Designing a nanobody against a heme NO-binding domain protein

The surface covered by this nanobody ran from a group of helices, across an exposed beta strand, to the neighbouring loops. It belonged to a heme NO-binding domain-containing protein from Alphaproteobacteria, and the sequence used may be just one domain of that protein. All structures and effects described here came from a predictive model, not from measurement, and real binding may differ.

The target sequence: MKGILFTEFMSFVEAELGDEALDEIIETCAGKLSTDGAYTSVGTYPCEELQALLAAAAHRSGASQQALLESFGQNLASTFVKAYPDYFNRCSNLFDFVAQIDSYIHLEVLKLYPDAELPRFDVVARDDDRIALSYESPRGLHHLAVGLFHGSAAHYREPVQVSFEPAAGDGSSGRFELVRSSPTKLGSARAKTAPSRTPE

The starting nanobody: QVQLQESGGGLVQAGGSLRLSCAVSGITFNNYNMYWYRQAPGKQRELVAIIFVLGGTQYADSAKGRFTISRDNTKNTVYLQMDNLKPEDTAVYYCNASNSSEKYWGQGTQVTVSS

Backbone model:
């Protein structure tokens, strides 16, 4: 896992939770970090170290690990917009951008980080109001992708709802759906949890 | 049992303001992003605003600068403050609690903006 994710995560934690919280999170992870929290953006580190930092940050903040990853992904997208505006400016809308993740964005990332392990995204369906992407990754960090989608949506001013249907139980593969307008009839995956059997 | 209950809708003249509320029960509120949608007669339901678990917000262009989403985690409630209302804002407004796996919908509250 590239060190830029670690340096950006540490900056994110400091900005959201403060310096004292960051120091306590690092101390909680004592013996689990090869660097004692001194990561470099160009280094490569075990993903277990990010998972340890994430777990400690979730405990400290009271947020779920999933919510923290999504919030981190939104922050990371904002950082990428500032650092690499041309990648975003070549597209006029969110759906064109996410359709080019593998064919353009990941190829540009590999020029900077040749040994990066990147998820795969393939467009499986698209219309004016939704796009569906197949997803494959070596790790269950799909919540980071959710955050990156929301952060990219903020750049294009196209808020979306993001859902993920796993194909593997660990979330290493599945299908994303980004939706900007819901159909009038919502016969979605929520029907199994609807309170249709009780008075409302 | 999950329940989302919208309130605060009504009739208002153009240029006026309304504050919508959505009270949530039956889920851990802090694990869900909160959404406002609206649906005008004969149109698809459209996304108006999002507030994320950690407080970040996003708005549709039609709402930006006029509407403000907020959440109160102690009351398990999300709000939509709507200012400078226009006839085009006439719709049923729905709240939604969602994460990547689960979605829950409210019943909706009517907002009518007279010209």
């Amino acid at each position: 896992m590239k060190g830029i994710l670690f340096t950006e995560f540490m900056s994110f934690v400091e900005a959201e939770l403060g310096d004292e919280a960051l120091d306590e999170i690092i101390e909680t992870c004592a013996g689990k970090l090869s660097t004692d929290g001194a990561y470099t953006s160009v280094g490569t580190y075990p993903c277990e170290e990010l998972q340890a930092l994430l777990a400690a940050a979730a405990h400290r903040s009271g947020a779920s690990q999933q919510a923290l990853l999504e919030s981190f992904g939104q922050n990371l997208a904002s950082t990428f917009v500032k650092a690499y505006p041309d990648y975003f400016n070549r597209c006029s809308n969110l759906f064109d951008f996410v359709a080019q993740i593998d064919s353009y964005i990941h190829l540009e990332v590999l020029k900077l980080y040749p040994d990066a392990e990147l998820p795969r995204f393939d467009v499986v369906a698209r219309d004016d109001d939704r796009i569906a992407l197949s997803y494959e990754s070596p790790r269950g960090l799909h919540h980071l992708a959710v955050g990156l989608f929301h952060g990219s949506a903020a750049h294009y001013r196209e808020p979306v709802q993001v859902s993920f249907e796993p194909a593997a139980g660990d979330g290493s593969s599945g299908r994303f759906e980004l939706v900007r307008s819901s159909p009038t009839k919502l016969g979605s995956a929520r029907a199994k949890t609807a309170p249709s059997r009780t008075p409302e | 049992q999950v329940q989302l209950q919208e309130s605060g809708g009504g009739l208002v003249q153009a240029g006026g303001s309304l504050r919508l509320s959505c009270a949530v029960s039956g889920i851990t509120f802090n694990n869900y992003n909160m959404y406002w949608y609206r649906q005008a007669p004969g149109k698809q339901r459209e996304l108006v605003a999002i507030i994320f678990v950690l407080g970040g917000t996003q708005y549709a262009d039609s709402a930006k600068g006029r509407f403000t989403i907020s959440r109160d985690n102690t009351k398990n409630t999300v709000y939509l403050q709507m200012d400078n209302l226009k006839p085009e804002d006439t719709a049923v407004y729905y709240c939604n609690a969602s994460n990547s796996s689960e979605k829950y919908w409210g019943q909706g509250t009517q907002v009518t903006v007279s010209s």

Residues are numbered sequentially along each chain, not by an antibody scheme. Every replacement was made in the nanobody, and each mutant was built from and compared with the best design so far, the incumbent.

1. E102Q removed a negative charge from CDR3, where the glutamate had no steady contact with the target. The replacement was predicted to be harmless but no improvement, and the incumbent stayed. Glutamine found no partner either, so this charge seemed to matter little at the interface.

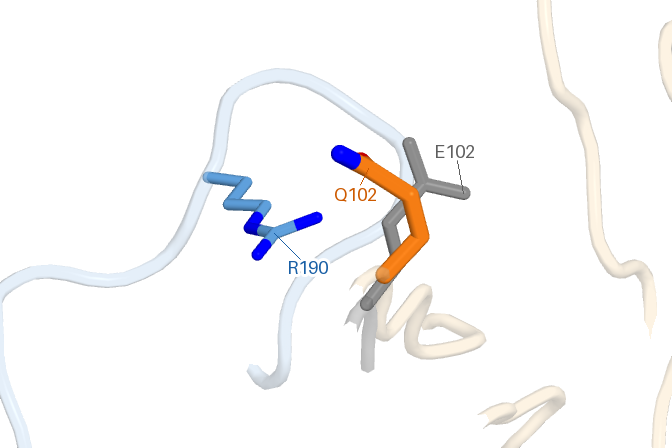
E102Q near target R190, with the old side chain in gray, the new one in orange and the target in blue. These views use one predicted model apiece and draw its polar contacts as dashes; the text counts only contacts that most of the models share.

2. F52Y added a hydroxyl to a CDR2 ring that rested against Q74 and H150 in the target's helices. This was predicted to be very harmful, and it was dropped. Tyrosine hydrogen-bonded to target Q74 but left H150. The nanobody shifted, gaining some contacts elsewhere while its R45 lost hold of target S182 and L186. The new hydrogen bond apparently did not make up for the disturbed fit.

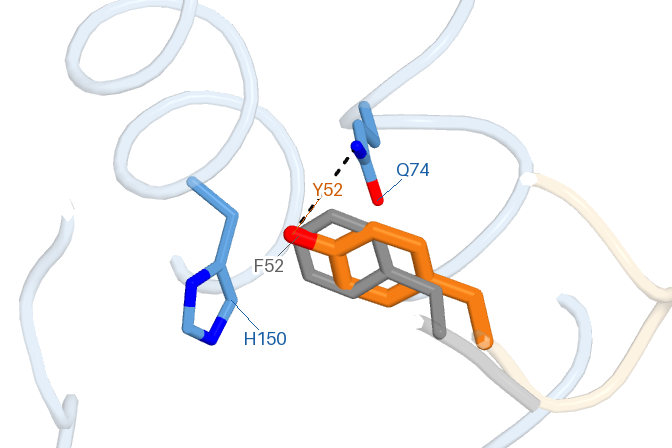
F52Y with target Q74 and H150.

3. F52N exchanged the same ring, lying against target Q74 and H150, for a small polar amide. The prediction was of severe harm. The model could no longer place the nanobody with confidence, plausibly because asparagine offered too little nonpolar surface to fill the ring's place.

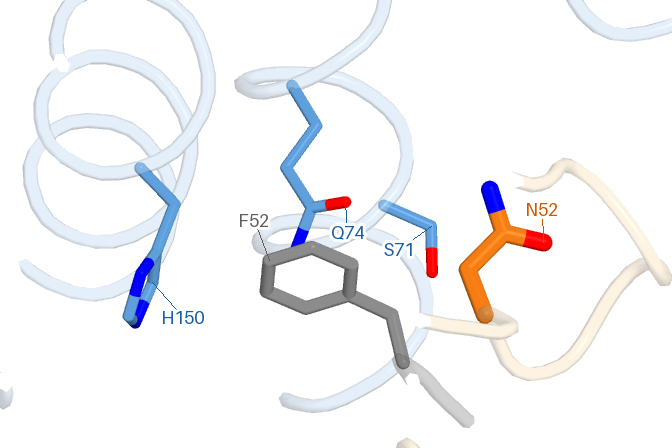
F52N beside target S71, Q74 and H150.

4. S101K put a long, positive side chain into CDR3, where serine had no lasting target contact. It was predicted to be harmless, with no gain, and was not kept. Lysine also stayed unengaged, although the nanobody's Q44 picked up a hydrogen bond to target S181. Position 101 probably faced solvent.

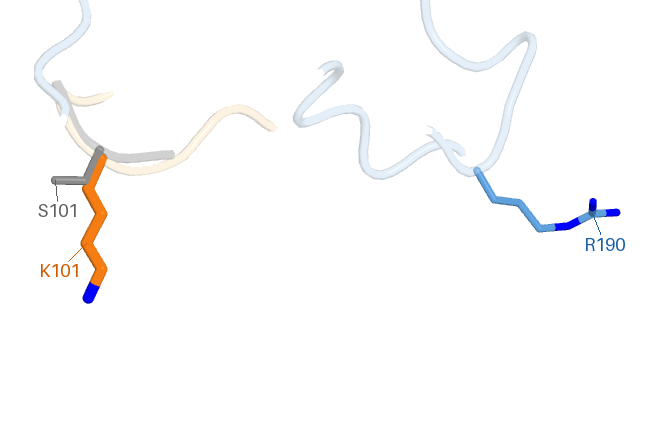
S101K near target R190.

5. S100V changed a CDR3 serine whose backbone hydrogen-bonded to that of F164 in the target's strand. Valine was predicted to be helpful, and this mutant became the incumbent. The backbone bond survived, and the side chain now nestled against target H143, V146 and S163. The likely gain was nonpolar burial beside an existing anchor, and valine's liking for extended backbones may also have helped.

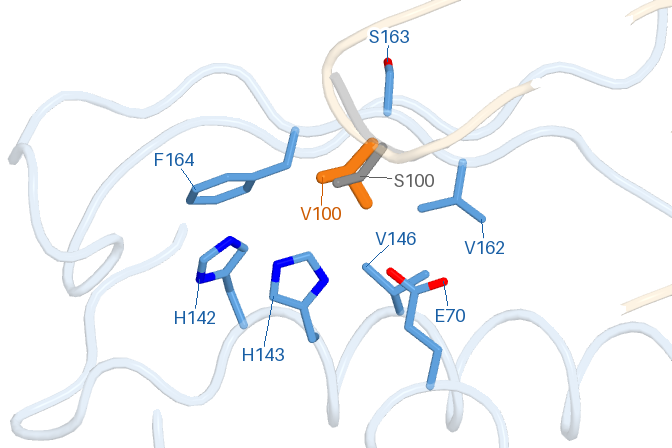
S100V among target H143, V146, S163 and F164.

6. F52Y was tried with V100 in place, again altering the ring that met target Q74 and H150. It was predicted to be harmful here too, and phenylalanine stayed. Tyrosine kept both neighbours this time, but the nanobody moved. Despite some new contacts, its L47 lost target V160, its I50 lost P159, and its Q58 lost a hydrogen bond to the H150 backbone. Accommodating the hydroxyl seemed to cost contacts elsewhere.

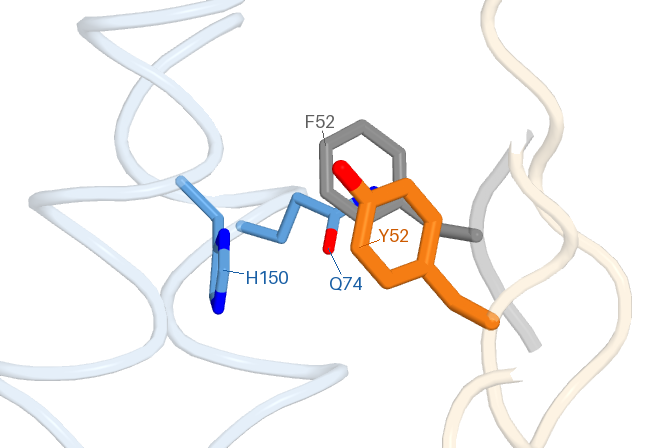
F52Y in the V100 background, with target Q74 and H150.

7. G56K gave a side chain to a CDR2 glycine that had no steady contact with the target. Predicted to be helpful, it joined V100 in the incumbent. The lysine formed a salt bridge with target E16, lay along Q74 and hydrogen-bonded to N75. The pose adjusted, and the nanobody's K103 gained a hydrogen bond to target Q161. Lysine's length and charged tip probably let it use polar surface beyond glycine's reach.

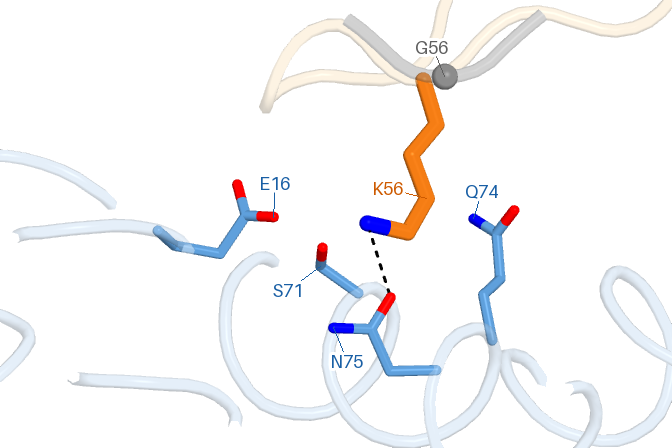
G56K with target E16, Q74 and N75.

8. F52L kept position 52 hydrophobic but removed the aromatic ring from beside target Q74 and H150. The model predicted it to be highly harmful and found no reliable binding arrangement. Hydrophobicity alone seemed insufficient, as a branched side chain cannot reproduce a broad, flat face.

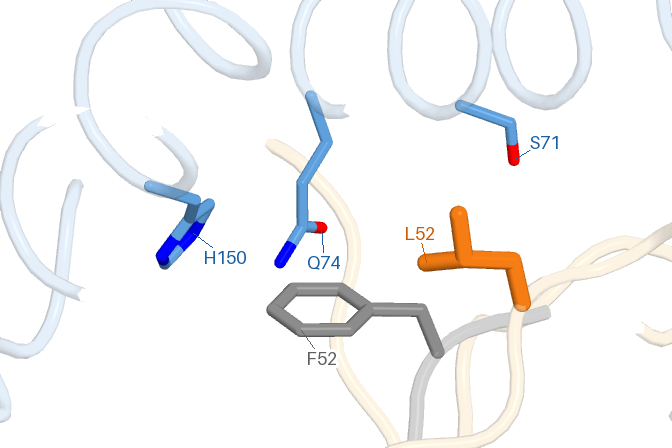
F52L next to target S71, Q74 and H150.

9. N33K lengthened and charged a CDR1 residue that only grazed target E70. It was predicted to be very harmful, and the incumbent stood. No dependable complex emerged, even with an opposite charge nearby. There may have been too little room for lysine, though the contacts did not establish a cause.

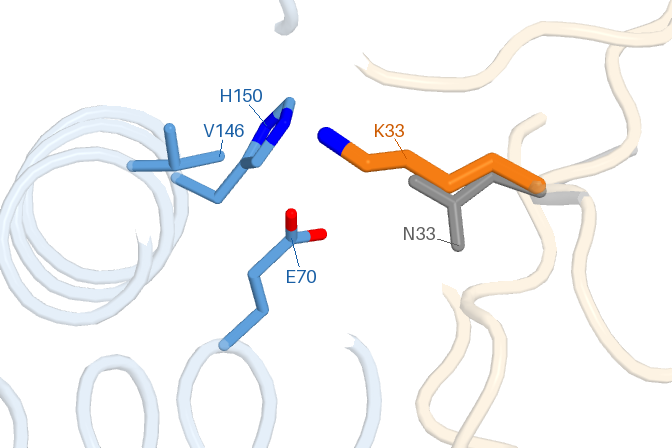
N33K laid onto the incumbent's pose, with target E70, V146 and H150.

10. F52H offered target Q74 and H150 a smaller, more polar ring in place of the phenyl they touched. Serious harm was predicted, and the nanobody's placement became uncertain. Aromatic character alone did not seem enough either, which suggested that the site depended on size and nonpolarity together.

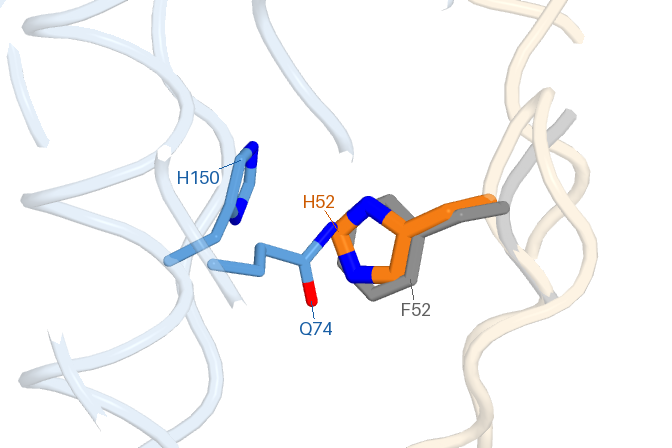
F52H overlaid on the incumbent's pose, beside target Q74 and H150.

11. Q58F replaced a CDR2 glutamine that hydrogen-bonded to the backbone of target H150 and touched A154 and P159. The mutant took over as incumbent, its replacement predicted to be helpful. Phenylalanine gave up the hydrogen bond and lay against target A154, R157 and P159. As the pose shifted, nanobody Y35 bonded to the target's V160 backbone, Y37 bonded to S181 and Q44 reached P183, while K103 lost its bond to Q161. Alanine, proline and an arginine's hydrocarbon stem probably suited a ring better than an amide.

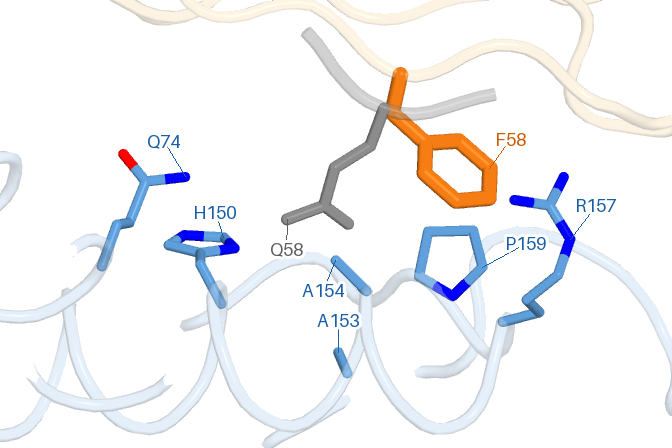
Q58F with target H150, A154, R157 and P159.

12. N99I introduced a branched hydrophobic side chain into CDR3, where asparagine just brushed target V162. This was predicted to be strongly harmful and was rejected. The model produced no trustworthy docking, which so light a contact did not explain. Asparagine may have supported the loop shape that presented the nanobody's V100.

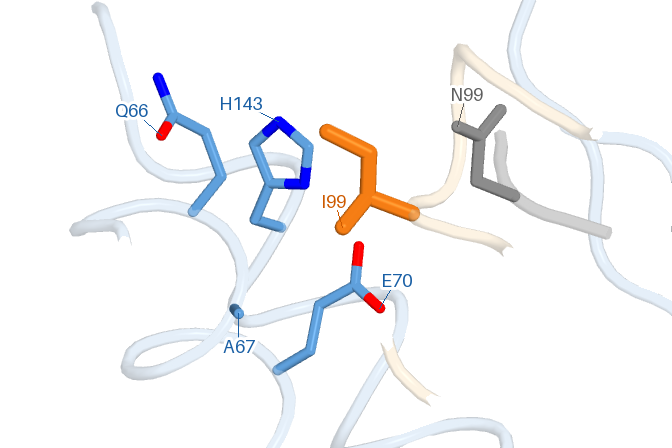
N99I near target Q66, A67, E70 and H143.

13. Y59K altered a CDR2 residue that met target R157 through a backbone hydrogen bond. The prediction was harmless but unhelpful, so tyrosine remained. Lysine kept the same bond, as might be expected of a contact that did not rely on this side chain.

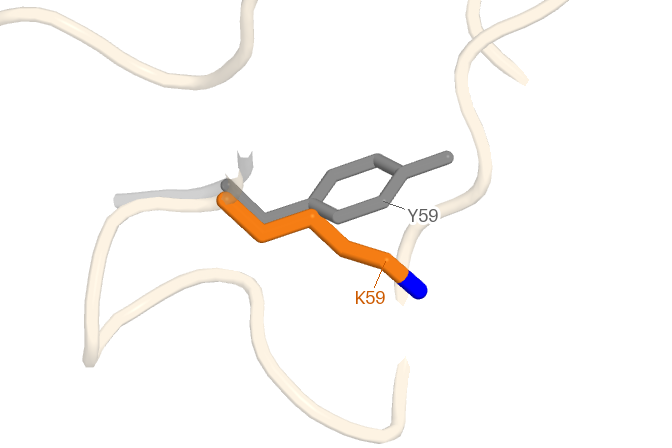
Y59K, with no target residue close enough to be drawn.

14. F52L was tested with F58 now present, once more removing the ring against target Q74 and H150. It was again predicted to be very harmful. This time a complex was modelled, with leucine touching target Q74 but not H150. In the shifted pose, nanobody Y35 lost its bond to the target's V160 backbone, K56 left Q74, and Y59 lost its bond to R157. The phenyl ring therefore seemed to position its neighbours as well as make contacts of its own.

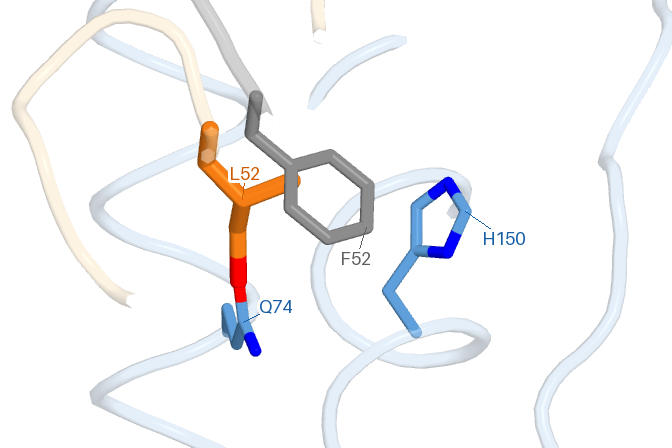
F52L in the F58 background, with target Q74 and H150.

15. F52T put a short, hydroxyl-bearing side chain where the ring spanned target Q74 and H150. Threonine was predicted to be severely harmful, leaving no credible placement of the nanobody. Like asparagine, it was probably too small and too polar for the site.

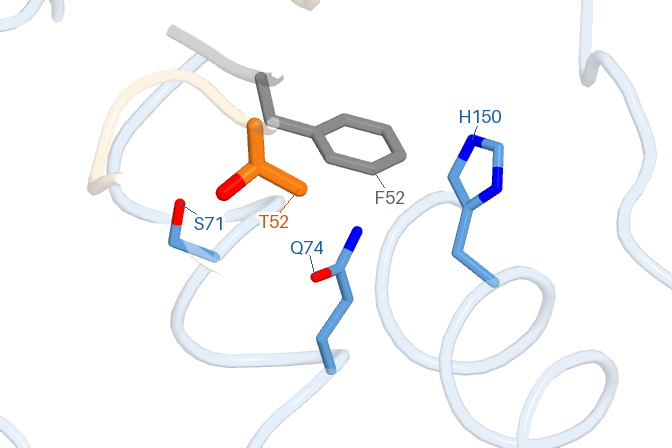
F52T alongside target S71, Q74 and H150.

16. L54H replaced a CDR2 leucine that sat against A67, L68 and S71 on a target helix. The predicted harm was large, and leucine was retained. The model could not settle on a complex, perhaps because a rigid, polar ring was a poor match for this mostly nonpolar patch.

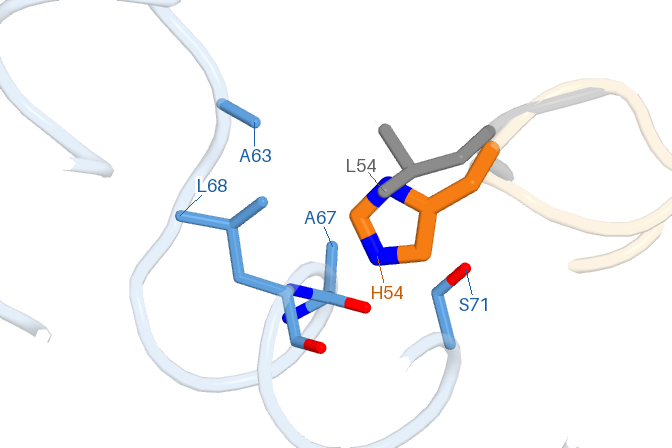
L54H superimposed on the incumbent's pose, with target A63, A67, L68 and S71.

17. N96T shortened the reach of a CDR3 residue that hydrogen-bonded to target Q161. It was predicted to be harmful, so the incumbent held. Threonine made no steady contact. Nanobody Y35 also lost its bond to the target's V160 backbone, and K103 lost its bonds to the V162 backbone and S163. The asparagine probably helped organise a polar network along the strand.

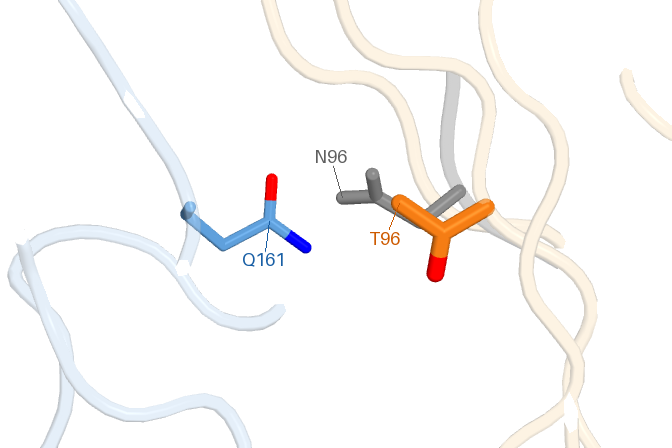
N96T with target Q161.

The best design carried G56K+Q58F+S100V. It was predicted to be far better than the start, with a confidently modelled interface.

Its sequence: QVQLQESGGGLVQAGGSLRLSCAVSGITFNNYNMYWYRQAPGKQRELVAIIFVLGKTFYADSAKGRFTISRDNTKNTVYLQMDNLKPEDTAVYYCNASNVSEKYWGQGTQVTVSS

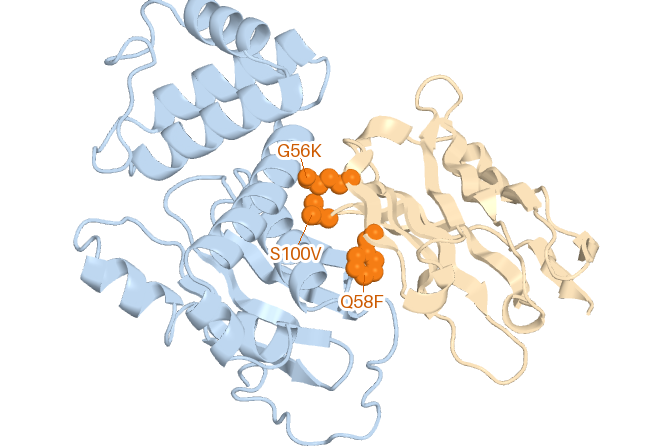
The final complex, with the target in pale blue, the nanobody in pale orange and the side chains that differ from the start as orange spheres.

For this target, the predictions favored a binder that covered the helices with well-fitted nonpolar side chains. That meant phenylalanine at 52 against target Q74 and H150, leucine at 54 against A67, L68 and S71, and phenylalanine at 58 over A154, R157 and P159. Lysine was favored at binder position 56, reaching target Q74 and N75, although its salt bridge to E16 was not among the final contacts.

Along the target's strand, the predictions favored hydrogen bonds from binder Y35, N96 and K103, with a compact hydrophobic valine at 100 covering target V146 and pairing its backbone with F164. Binder positions 59, 101 and 102 tolerated the replacements tried but gained nothing from them.

The predictions argued against every alternative tried at binder position 52, even tyrosine, and against histidine at 54 or threonine at 96. They also disfavored lysine at 33 and isoleucine at 99, where the original asparagines seemed to matter despite hardly meeting the target.